Editing an antibody Fv against the flagellar motor switch protein FliG

The target is the bacterial flagellar motor switch protein FliG: MFEDIVKLSNIALQRTLKEVDNDVLTMALKGTNEEISNKINANISKRLQELIKENMEYMGPVRVRDVEQAQQKIVNVIRKLEDEGEIEISRGGTDEEFVV

The starting Fv, with heavy (H:) and light (L:) chains each numbered sequentially: VH: QVQLVESGPGLVQPSQSLSITCTVSGFSLTSAWVHWVRQSPGKGLEWLGVILRGGSTEYNAAFISRLSITKDNSKSQVFFKMNSLQPNDTAVYYCDRSLIEIGALDYWGQGTLVTVSA VL: DVLMTQSPLSLPVSLGDQASISCRSSQTIVESNGTYYLEWYLQKPGQSPKLLIYKSSNRGYGVPDRFSGSGSGTDFTLKISRVEAEDLGVYYCFQSLQLEATFGGGTKLEIK

Predicted starting complex, target first:
Amino acid sequence: MFEDIVKLSNIALQRTLKEVDNDVLTMALKGTNEEISNKINANISKRLQELIKENMEYMGPVRVRDVEQAQQKIVNVIRKLEDEGEIEISRGGTDEEFVV
Amino acid sequence: QVQLVESGPGLVQPSQSLSITCTVSGFSLTSAWVHWVRQSPGKGLEWLGVILRGGSTEYNAAFISRLSITKDNSKSQVFFKMNSLQPNDTAVYYCDRSLIEIGALDYWGQGTLVTVSA
Amino acid sequence: DVLMTQSPLSLPVSLGDQASISCRSSQTIVESNGTYYLEWYLQKPGQSPKLLIYKSSNRGYGVPDRFSGSGSGTDFTLKISRVEAEDLGVYYCFQSLQLEATFGGGTKLEIK
Repeated sequence: MFEDIVKLSNIALQRTLKEVDNDVLTMALKGTNEEISNKINANISKRLQELIKENMEYMGPVRVRDVEQAQQKIVNVIRKLEDEGEIEISRGGTDEEFVV
Repeated sequence: QVQLVESGPGLVQPSQSLSITCTVSGFSLTSAWVHWVRQSPGKGLEWLGVILRGGSTEYNAAFISRLSITKDNSKSQVFFKMNSLQPNDTAVYYCDRSLIEIGALDYWGQGTLVTVSA
Repeated sequence: DVLMTQSPLSLPVSLGDQASISCRSSQTIVESNGTYYLEWYLQKPGQSPKLLIYKSSNRGYGVPDRFSGSGSGTDFTLKISRVEAEDLGVYYCFQSLQLEATFGGGTKLEIK
């Protein structure tokens, strides 16, 4: 579910990130793959990119549960924004047509 | 009391290197970022770079090939080194603190004038 | 690079006047959370610059309430409701959203 964040448009992701605290974002990105990190970094400032890197190093090892909880908070923001009509999400598998 | 004090050579010959030490007090280098800024008659205020709490650095692209910022947390000192100085590098050099929460340069040193002979 | 353009370059005033200084960025300086990383500094003659306003509209410690900052997008303004002699000097805007951070060229506030 959180891994699907790479499929969001930049506009939808930017709108989502307005509702996400820096601490939540930092925890959610701990240990994630390069594709997710690159998608997020393309949608935040260089200042925030450096702050996140520094805070991750400062945290050291963290519990997987804490990472998953932070990721779930972001997923919940995405769902809330979709339900409110603030963002539009393309859903479905490869090759499926989407109905607007 | 938060204080930053720059200590530098005053006069530098062309092509030589500049070393400035910023000694801080009233806060820990492990809790704040320290920026370097210079002020010259021709260019006003110019941001040069920053050293983060963990020692990582970011530099102004125009200076990255000749600028190095390091620190010693136990001595409360930040070190600024710039190579290959030319007369247009004549400026007052400042070290500045920023707290993460504010993001602004909330405390400035008094600055140190560095003159590069023409 | 984010270019910061200030106007006017020089602003002559009488004491007690309202003053307004403009700063324009070459690109939007808003963080993902909606925060504008735009600061204002005052440099009085013979002194280091001093923080006046951070995050576009928050006054720094000890800054009188006659100073106010506003703006969004790429256009930002510093206002002084009643200029006092201690307000004279050069005002600089600054963005720190991008970590090649940049200053504006300065606005000199001076007596007519």

All structures and binding outcomes here are computed predictions, and none comes from an experiment.

The first candidate is H:Ile100Val, in CDR-H3. In this model, it appears to leave the binder no better or worse at binding the target. Valine keeps isoleucine's backbone hydrogen bond to target Arg47 and its packing against Leu51, so the missing methyl group seems dispensable. The starting design remains the running best.

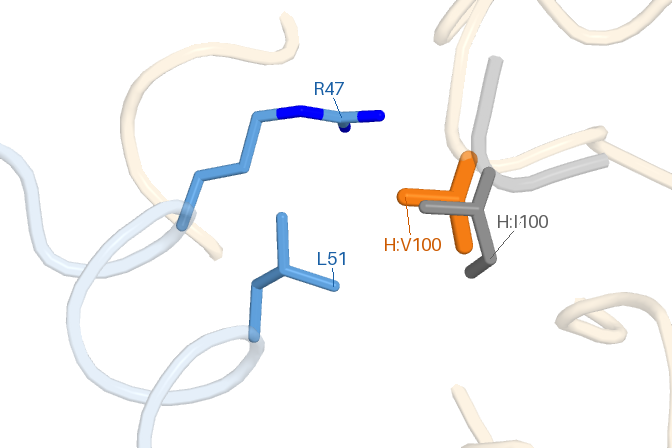
H:Ile100Val beside target Arg47 and Leu51, with the old side chain gray, the new one orange and target residues blue. These views use one predicted model apiece and draw its polar contacts as dashes; the description keeps to bonds found in a majority of the models.

Next come H:Leu52Val and H:Glu58His in CDR-H2, with L:Leu99Asp in CDR-L3. Under these edits, predicted binding is far worse. Originally, H:Leu52 rests against target Glu50 and Glu54, H:Glu58 forms a salt bridge with Lys46, and L:Leu99 lies against Lys46, Arg47 and Glu50. The variant cannot be placed reliably on the target. Lost packing and a lost charge pair are both plausible causes, but this candidate cannot separate them.

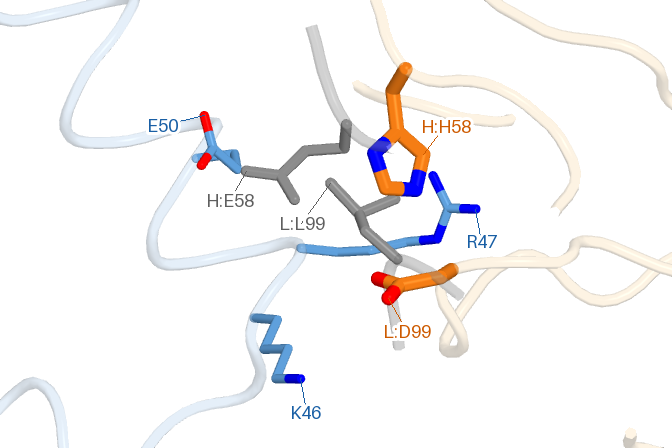
L:Leu99Asp and H:Glu58His with target Lys46, Arg47 and Glu50.

Given L:Ser32Trp, in CDR-L1, predicted binding rises. Serine only grazes the nearby target surface, whereas tryptophan packs against Leu17, Lys18, Ile44 and Leu48. Covering this largely hydrophobic patch probably explains the gain. Elsewhere, L:Ser96 gains hydrogen bonds to target Arg47 as H:Ile100 loses its own, L:Gln98 settles against Ser45, and H:Glu58 no longer sits close to the like-charged Glu50. This becomes the running best.

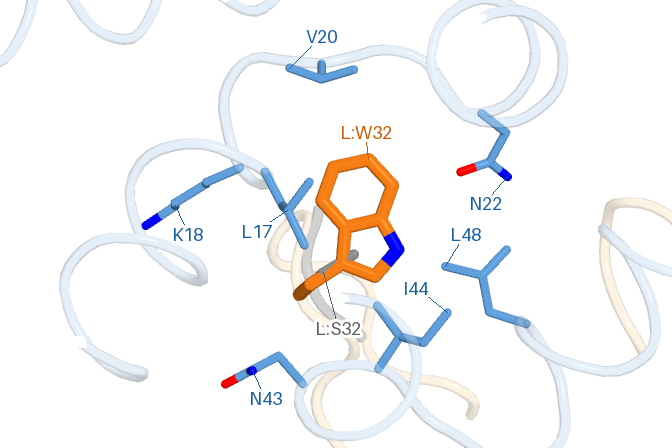
L:Ser32Trp with target residues including Leu17, Lys18, Ile44 and Leu48.

With that tryptophan in place, H:Leu52Phe appears to leave the modelled binder worse at binding the target. Leucine touches both Glu50 and Glu54 on the target helix, while phenylalanine reaches only Glu50. L:Gln98 also loses its packing on target Ser45 and its hydrogen bond to the Lys46 backbone. The rigid ring may fit poorly enough to shift the Fv, and the leucine stays.

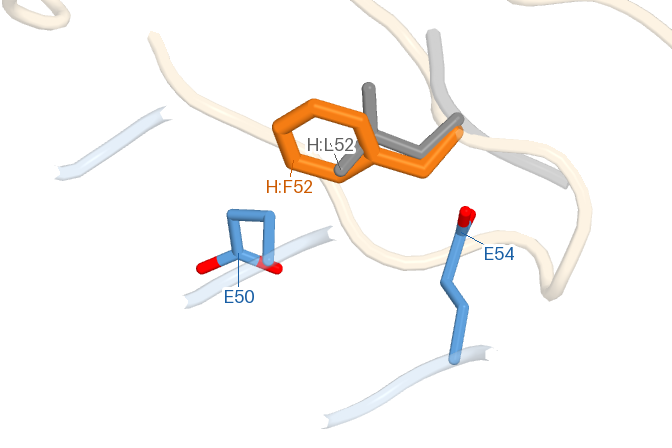
H:Leu52Phe with target Glu50 and Glu54.

Under H:Glu58Asp, predicted binding is far worse than for the running best. The salt bridge to target Lys46 disappears, leaving the aspartate near the negative Glu50, and L:Gln98 again loses its hold on Ser45 and Lys46. The charge is unchanged, so reach is the likely issue: a side chain one methylene shorter seems to suffer the repulsion without finding the lysine.

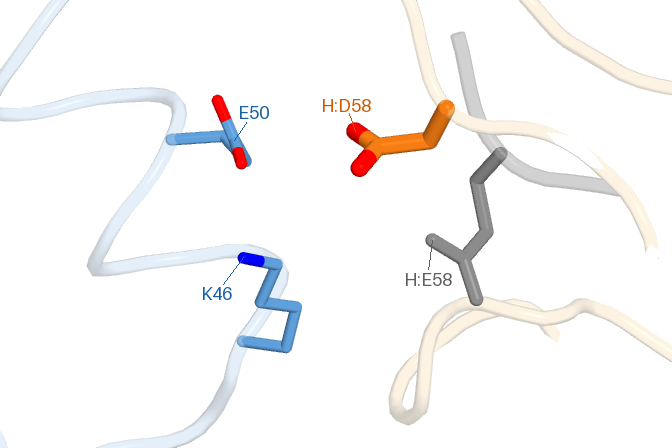
H:Glu58Asp with target Lys46 and Glu50.

Given L:Tyr37Glu, in CDR-L1, computed binding drops. Tyrosine packs against target Arg47, and glutamate replaces that contact with a salt bridge. This sounds attractive, but L:Ser96 loses its hydrogen bonds to the same arginine. The ring may hold Arg47 in position for its other partners, which the new charge pair apparently cannot make up for. The tyrosine is kept.

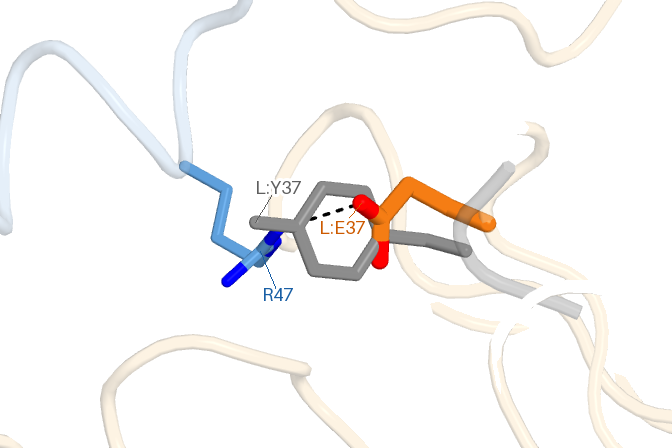
L:Tyr37Glu with target Arg47.

The next candidate tries L:Leu99Asp alone. In this model, it appears to leave the binder far worse at binding the target. Leucine lies across target Lys46, Arg47 and Glu50, and with aspartate no dependable binding arrangement emerges. Despite the positive neighbours, the site seems to need nonpolar bulk against the aliphatic stems of these side chains. This edit could by itself account for the earlier triple's result, though that does not clear its two companions.

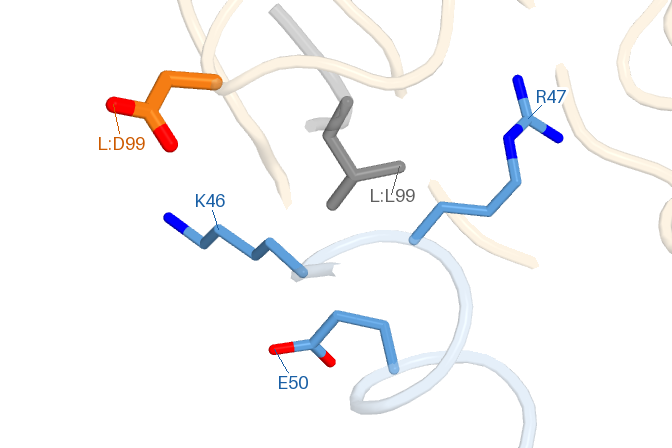
L:Leu99Asp laid onto the earlier design's pose, with target Lys46, Arg47 and Glu50.

Under L:Glu31Asp, in CDR-L1, predicted binding is worse. Glutamate hydrogen bonds to both the side chain and backbone of Ser45, in a target loop, and packs against Leu48. Aspartate keeps only the side-chain bond. As at H:58, the shorter acid seems unable to reach far enough, so the running best is unchanged.

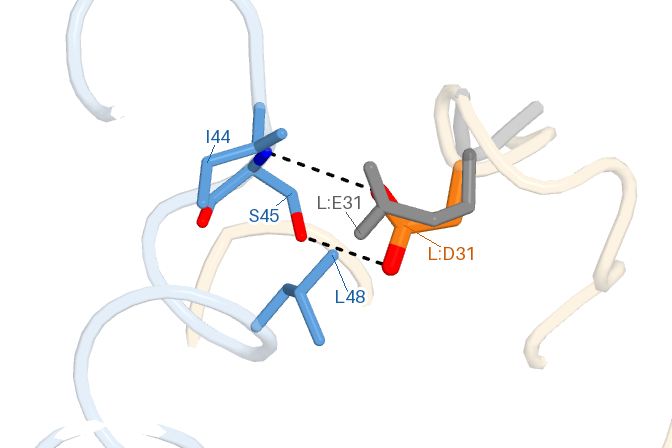
L:Glu31Asp with target Ile44, Ser45 and Leu48.

Given H:Ile100Val, L:Glu31Met and L:Leu97Asn together, predicted binding drops sharply. In the running best, H:Ile100 touches target Leu51, L:Glu31 bonds to Ser45, and L:Leu97 in CDR-L3 packs on Ser45 while its backbone bonds to Ser45 and Arg47. The variant has no trustworthy placement. The valine was neutral in the starting design, so suspicion falls on the light-chain edits, which remove a carboxylate and a hydrophobic contact around the same serine. Neither is tested alone.

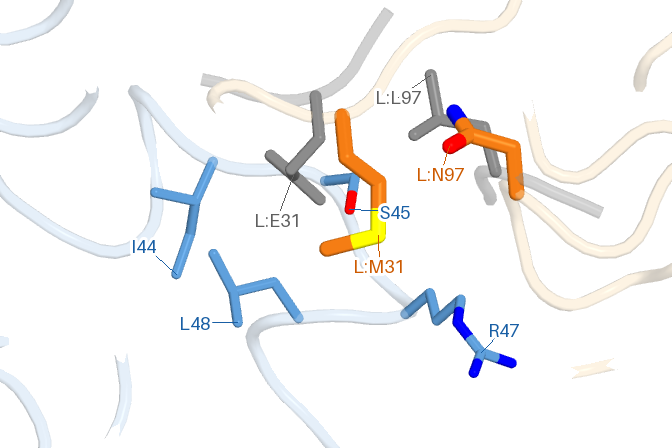
L:Glu31Met and L:Leu97Asn with target Ile44, Ser45, Arg47 and Leu48.

In this model, combining H:Glu101Leu, L:Leu97Thr and L:Leu99Trp appears to leave the binder far worse at binding the target. H:101, in CDR-H3, has no lasting target contact either way, and the tryptophan touches the same residues as L:Leu99. The threonine, however, only brushes target Ser45 and Arg47, without the leucine's backbone bonds. L:Glu31 loses its bond to the Ser45 backbone, L:Gln98 loses its contacts, and H:Glu58 moves near Glu50. A new backbone bond from H:Gly103 to Arg47 does not compensate. A loosened grip around Ser45 is a reasonable reading, though the responsible edit is unknown.

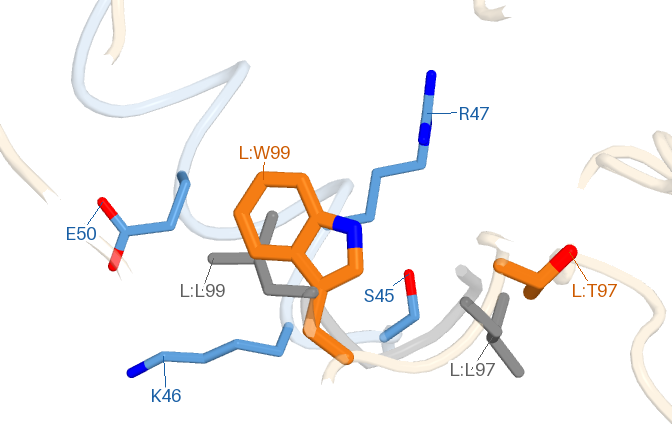
L:Leu99Trp and L:Leu97Thr with target Ser45, Lys46, Arg47 and Glu50.

Under H:Gly54Ser in CDR-H2, H:Ser98Leu in CDR-H3 and L:Ser96Asn in CDR-L3, predicted binding is better. H:Ser54 keeps glycine's backbone bond to target Glu54 and adds packing against it. H:Leu98 just reaches Arg47, where serine had no steady contact, and L:Asn96 preserves the hydrogen bonds to that arginine. H:Trp33 now packs on Leu51 and the H:Gly103 backbone bonds to Arg47, while H:Leu52 leaves Glu54 and L:Leu97 loses its backbone bond to Arg47. The fit along the helix may be snugger, but no single edit can take the credit. All three enter the running best.

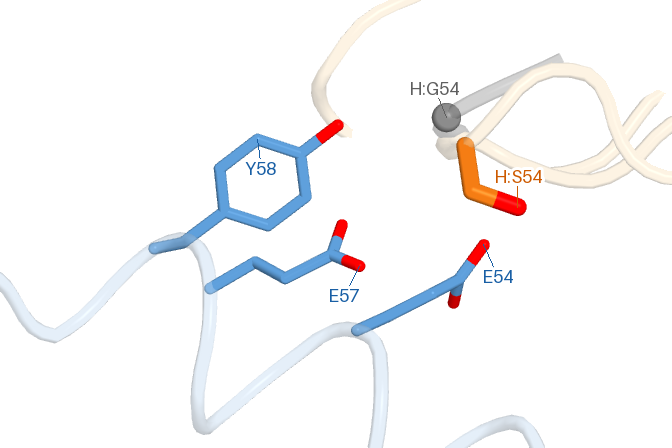
H:Gly54Ser with target Glu54, Glu57 and Tyr58.

Given H:Leu52Ile, H:Arg53Asn and H:Ile100Gln, computed binding falls a long way. H:Arg53, in CDR-H2, forms a salt bridge with target Glu54, hydrogen bonds to Asn55, and makes backbone bonds and packing contacts with Glu54 and Tyr58. Asparagine retains only a hydrogen bond and packing with Glu54. The glutamine scarcely meets Leu51, while H:Ile52 still touches Glu50. H:Trp33 shifts from Leu51 to Glu50, and H:Ser54 loses Glu54. Losing both the charge pair and the cover over Leu51 probably hurts, in unknown proportions.

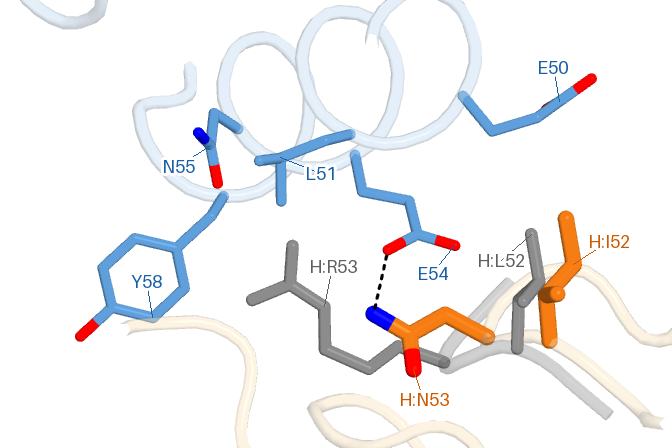
H:Arg53Asn and H:Leu52Ile with target Glu50, Leu51, Glu54, Asn55 and Tyr58.

In this model, H:Arg53Gln with H:Ser54Asn and L:Tyr37Leu appears to leave the binder far worse at binding the target. The original heavy-chain pair holds target Glu54, and the tyrosine lies against Arg47. No convincing complex is predicted after the swap, so there are no new contacts to compare. Disturbing both sites at once may be too much, and the edits are discarded.

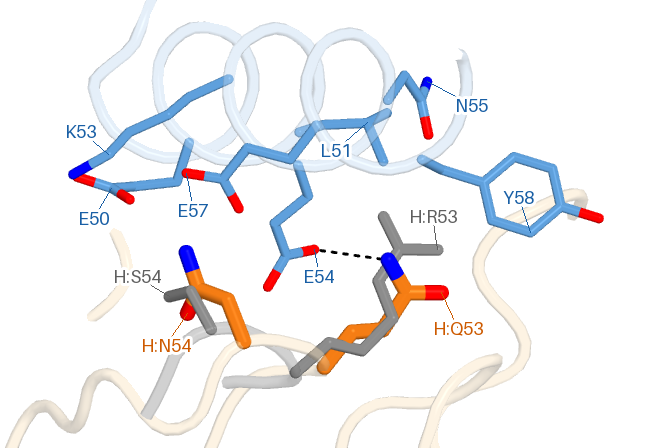
H:Arg53Gln and H:Ser54Asn with target residues including Glu54, Asn55 and Tyr58.

Under L:Gln98Glu, in CDR-L3, predicted binding is essentially unaffected. Glutamate, like glutamine, packs on target Ser45 and hydrogen bonds to the Lys46 backbone. The two are nearly the same shape, which seems to matter more here than charge. The running best keeps glutamine.

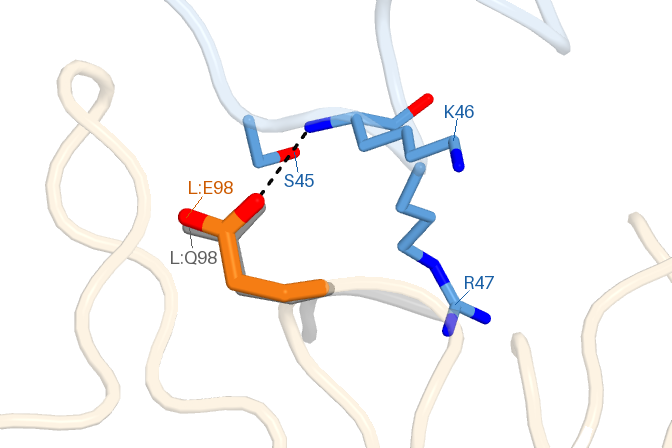
L:Gln98Glu with target Ser45, Lys46 and Arg47.

Given H:Arg53Lys, L:Glu31Thr and L:Asn96Leu, predicted binding drops steeply. The replaced residues bond to target Glu54, Ser45 and Arg47 respectively, and the variant's position on the target is uncertain. Lysine keeps the charge but lacks arginine's broad hydrogen-bonding group, threonine is short, and leucine's side chain cannot hydrogen bond. Any of these could matter, so this does not show that lysine alone would fail.

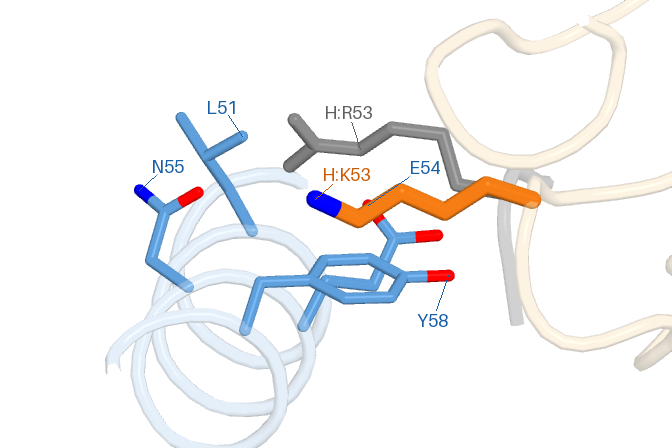
H:Arg53Lys laid onto the earlier design's pose, with target Leu51, Glu54, Asn55 and Tyr58.

In this model, L:Trp32Ile appears to leave the binder better at binding the target. In the running best, the tryptophan now lies against target Gln14, Asn43 and Ile44 and bonds to the Asn43 backbone. Isoleucine gives up Asn43 but packs on Gln14, Leu17 and Ile44. Taken with the earlier gain over serine, this suggests the patch rewards hydrophobic contact, and that a compact branched side chain fits it better than a large ring. The edit is kept.

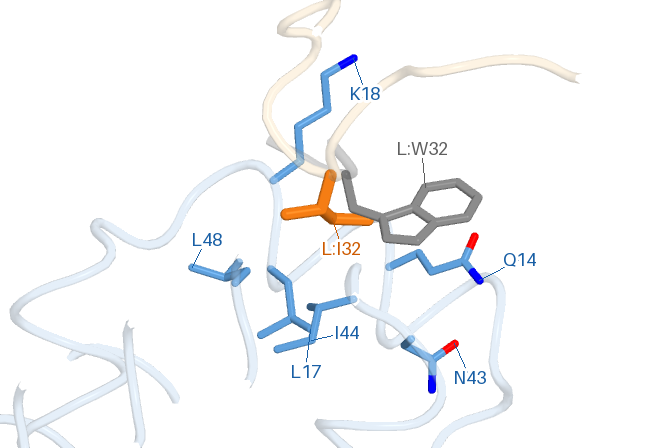
L:Trp32Ile with target residues including Gln14, Leu17, Asn43 and Ile44.

The overall best carries H:Gly54Ser, H:Ser98Leu, L:Ser32Ile and L:Ser96Asn. It has a confidently modelled interface and is predicted to bind far better than the start: VH: QVQLVESGPGLVQPSQSLSITCTVSGFSLTSAWVHWVRQSPGKGLEWLGVILRSGSTEYNAAFISRLSITKDNSKSQVFFKMNSLQPNDTAVYYCDRLLIEIGALDYWGQGTLVTVSA VL: DVLMTQSPLSLPVSLGDQASISCRSSQTIVEINGTYYLEWYLQKPGQSPKLLIYKSSNRGYGVPDRFSGSGSGTDFTLKISRVEAEDLGVYYCFQNLQLEATFGGGTKLEIK

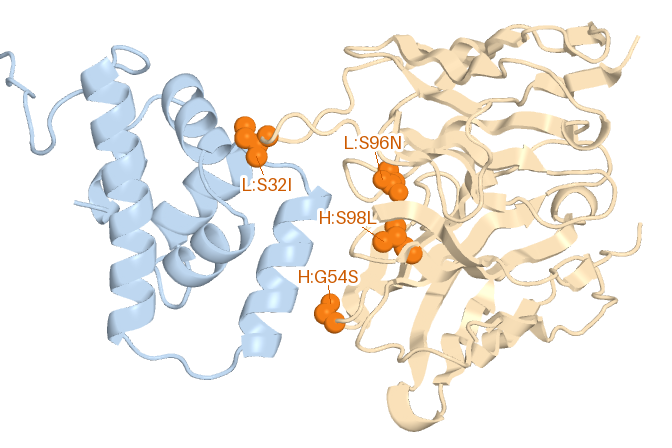
The final complex, with the target pale blue, the binder pale orange and side chains that differ from the start as orange spheres.

The predictions favor a binder that grips the target from Ser45 to Asn55 and also covers the patch around Leu17 and Ile44 with a hydrophobic side chain at L:32, isoleucine being the best tried. They favor full-length glutamates at L:31 for target Ser45 and at H:58 for Lys46. Around Arg47 they favor tyrosine at L:37, leucine at L:99 and a small hydrogen-bonding residue at L:96. Further along the helix, the best design uses H:Leu52 on Glu50, H:Trp33 and H:Ile100 on Leu51, and H:Trp33, H:Arg53 and H:Ser54 on Glu54. H:Arg53 and L:Leu97 look worth keeping, although both are only ever changed alongside other edits.

Valine at H:100 and glutamate at L:98 appear tolerated. The predictions argue against shortening the glutamates at L:31 and H:58, putting phenylalanine at H:52, or trading the packing at L:37 and L:99 for an acid just because the target is positively charged nearby.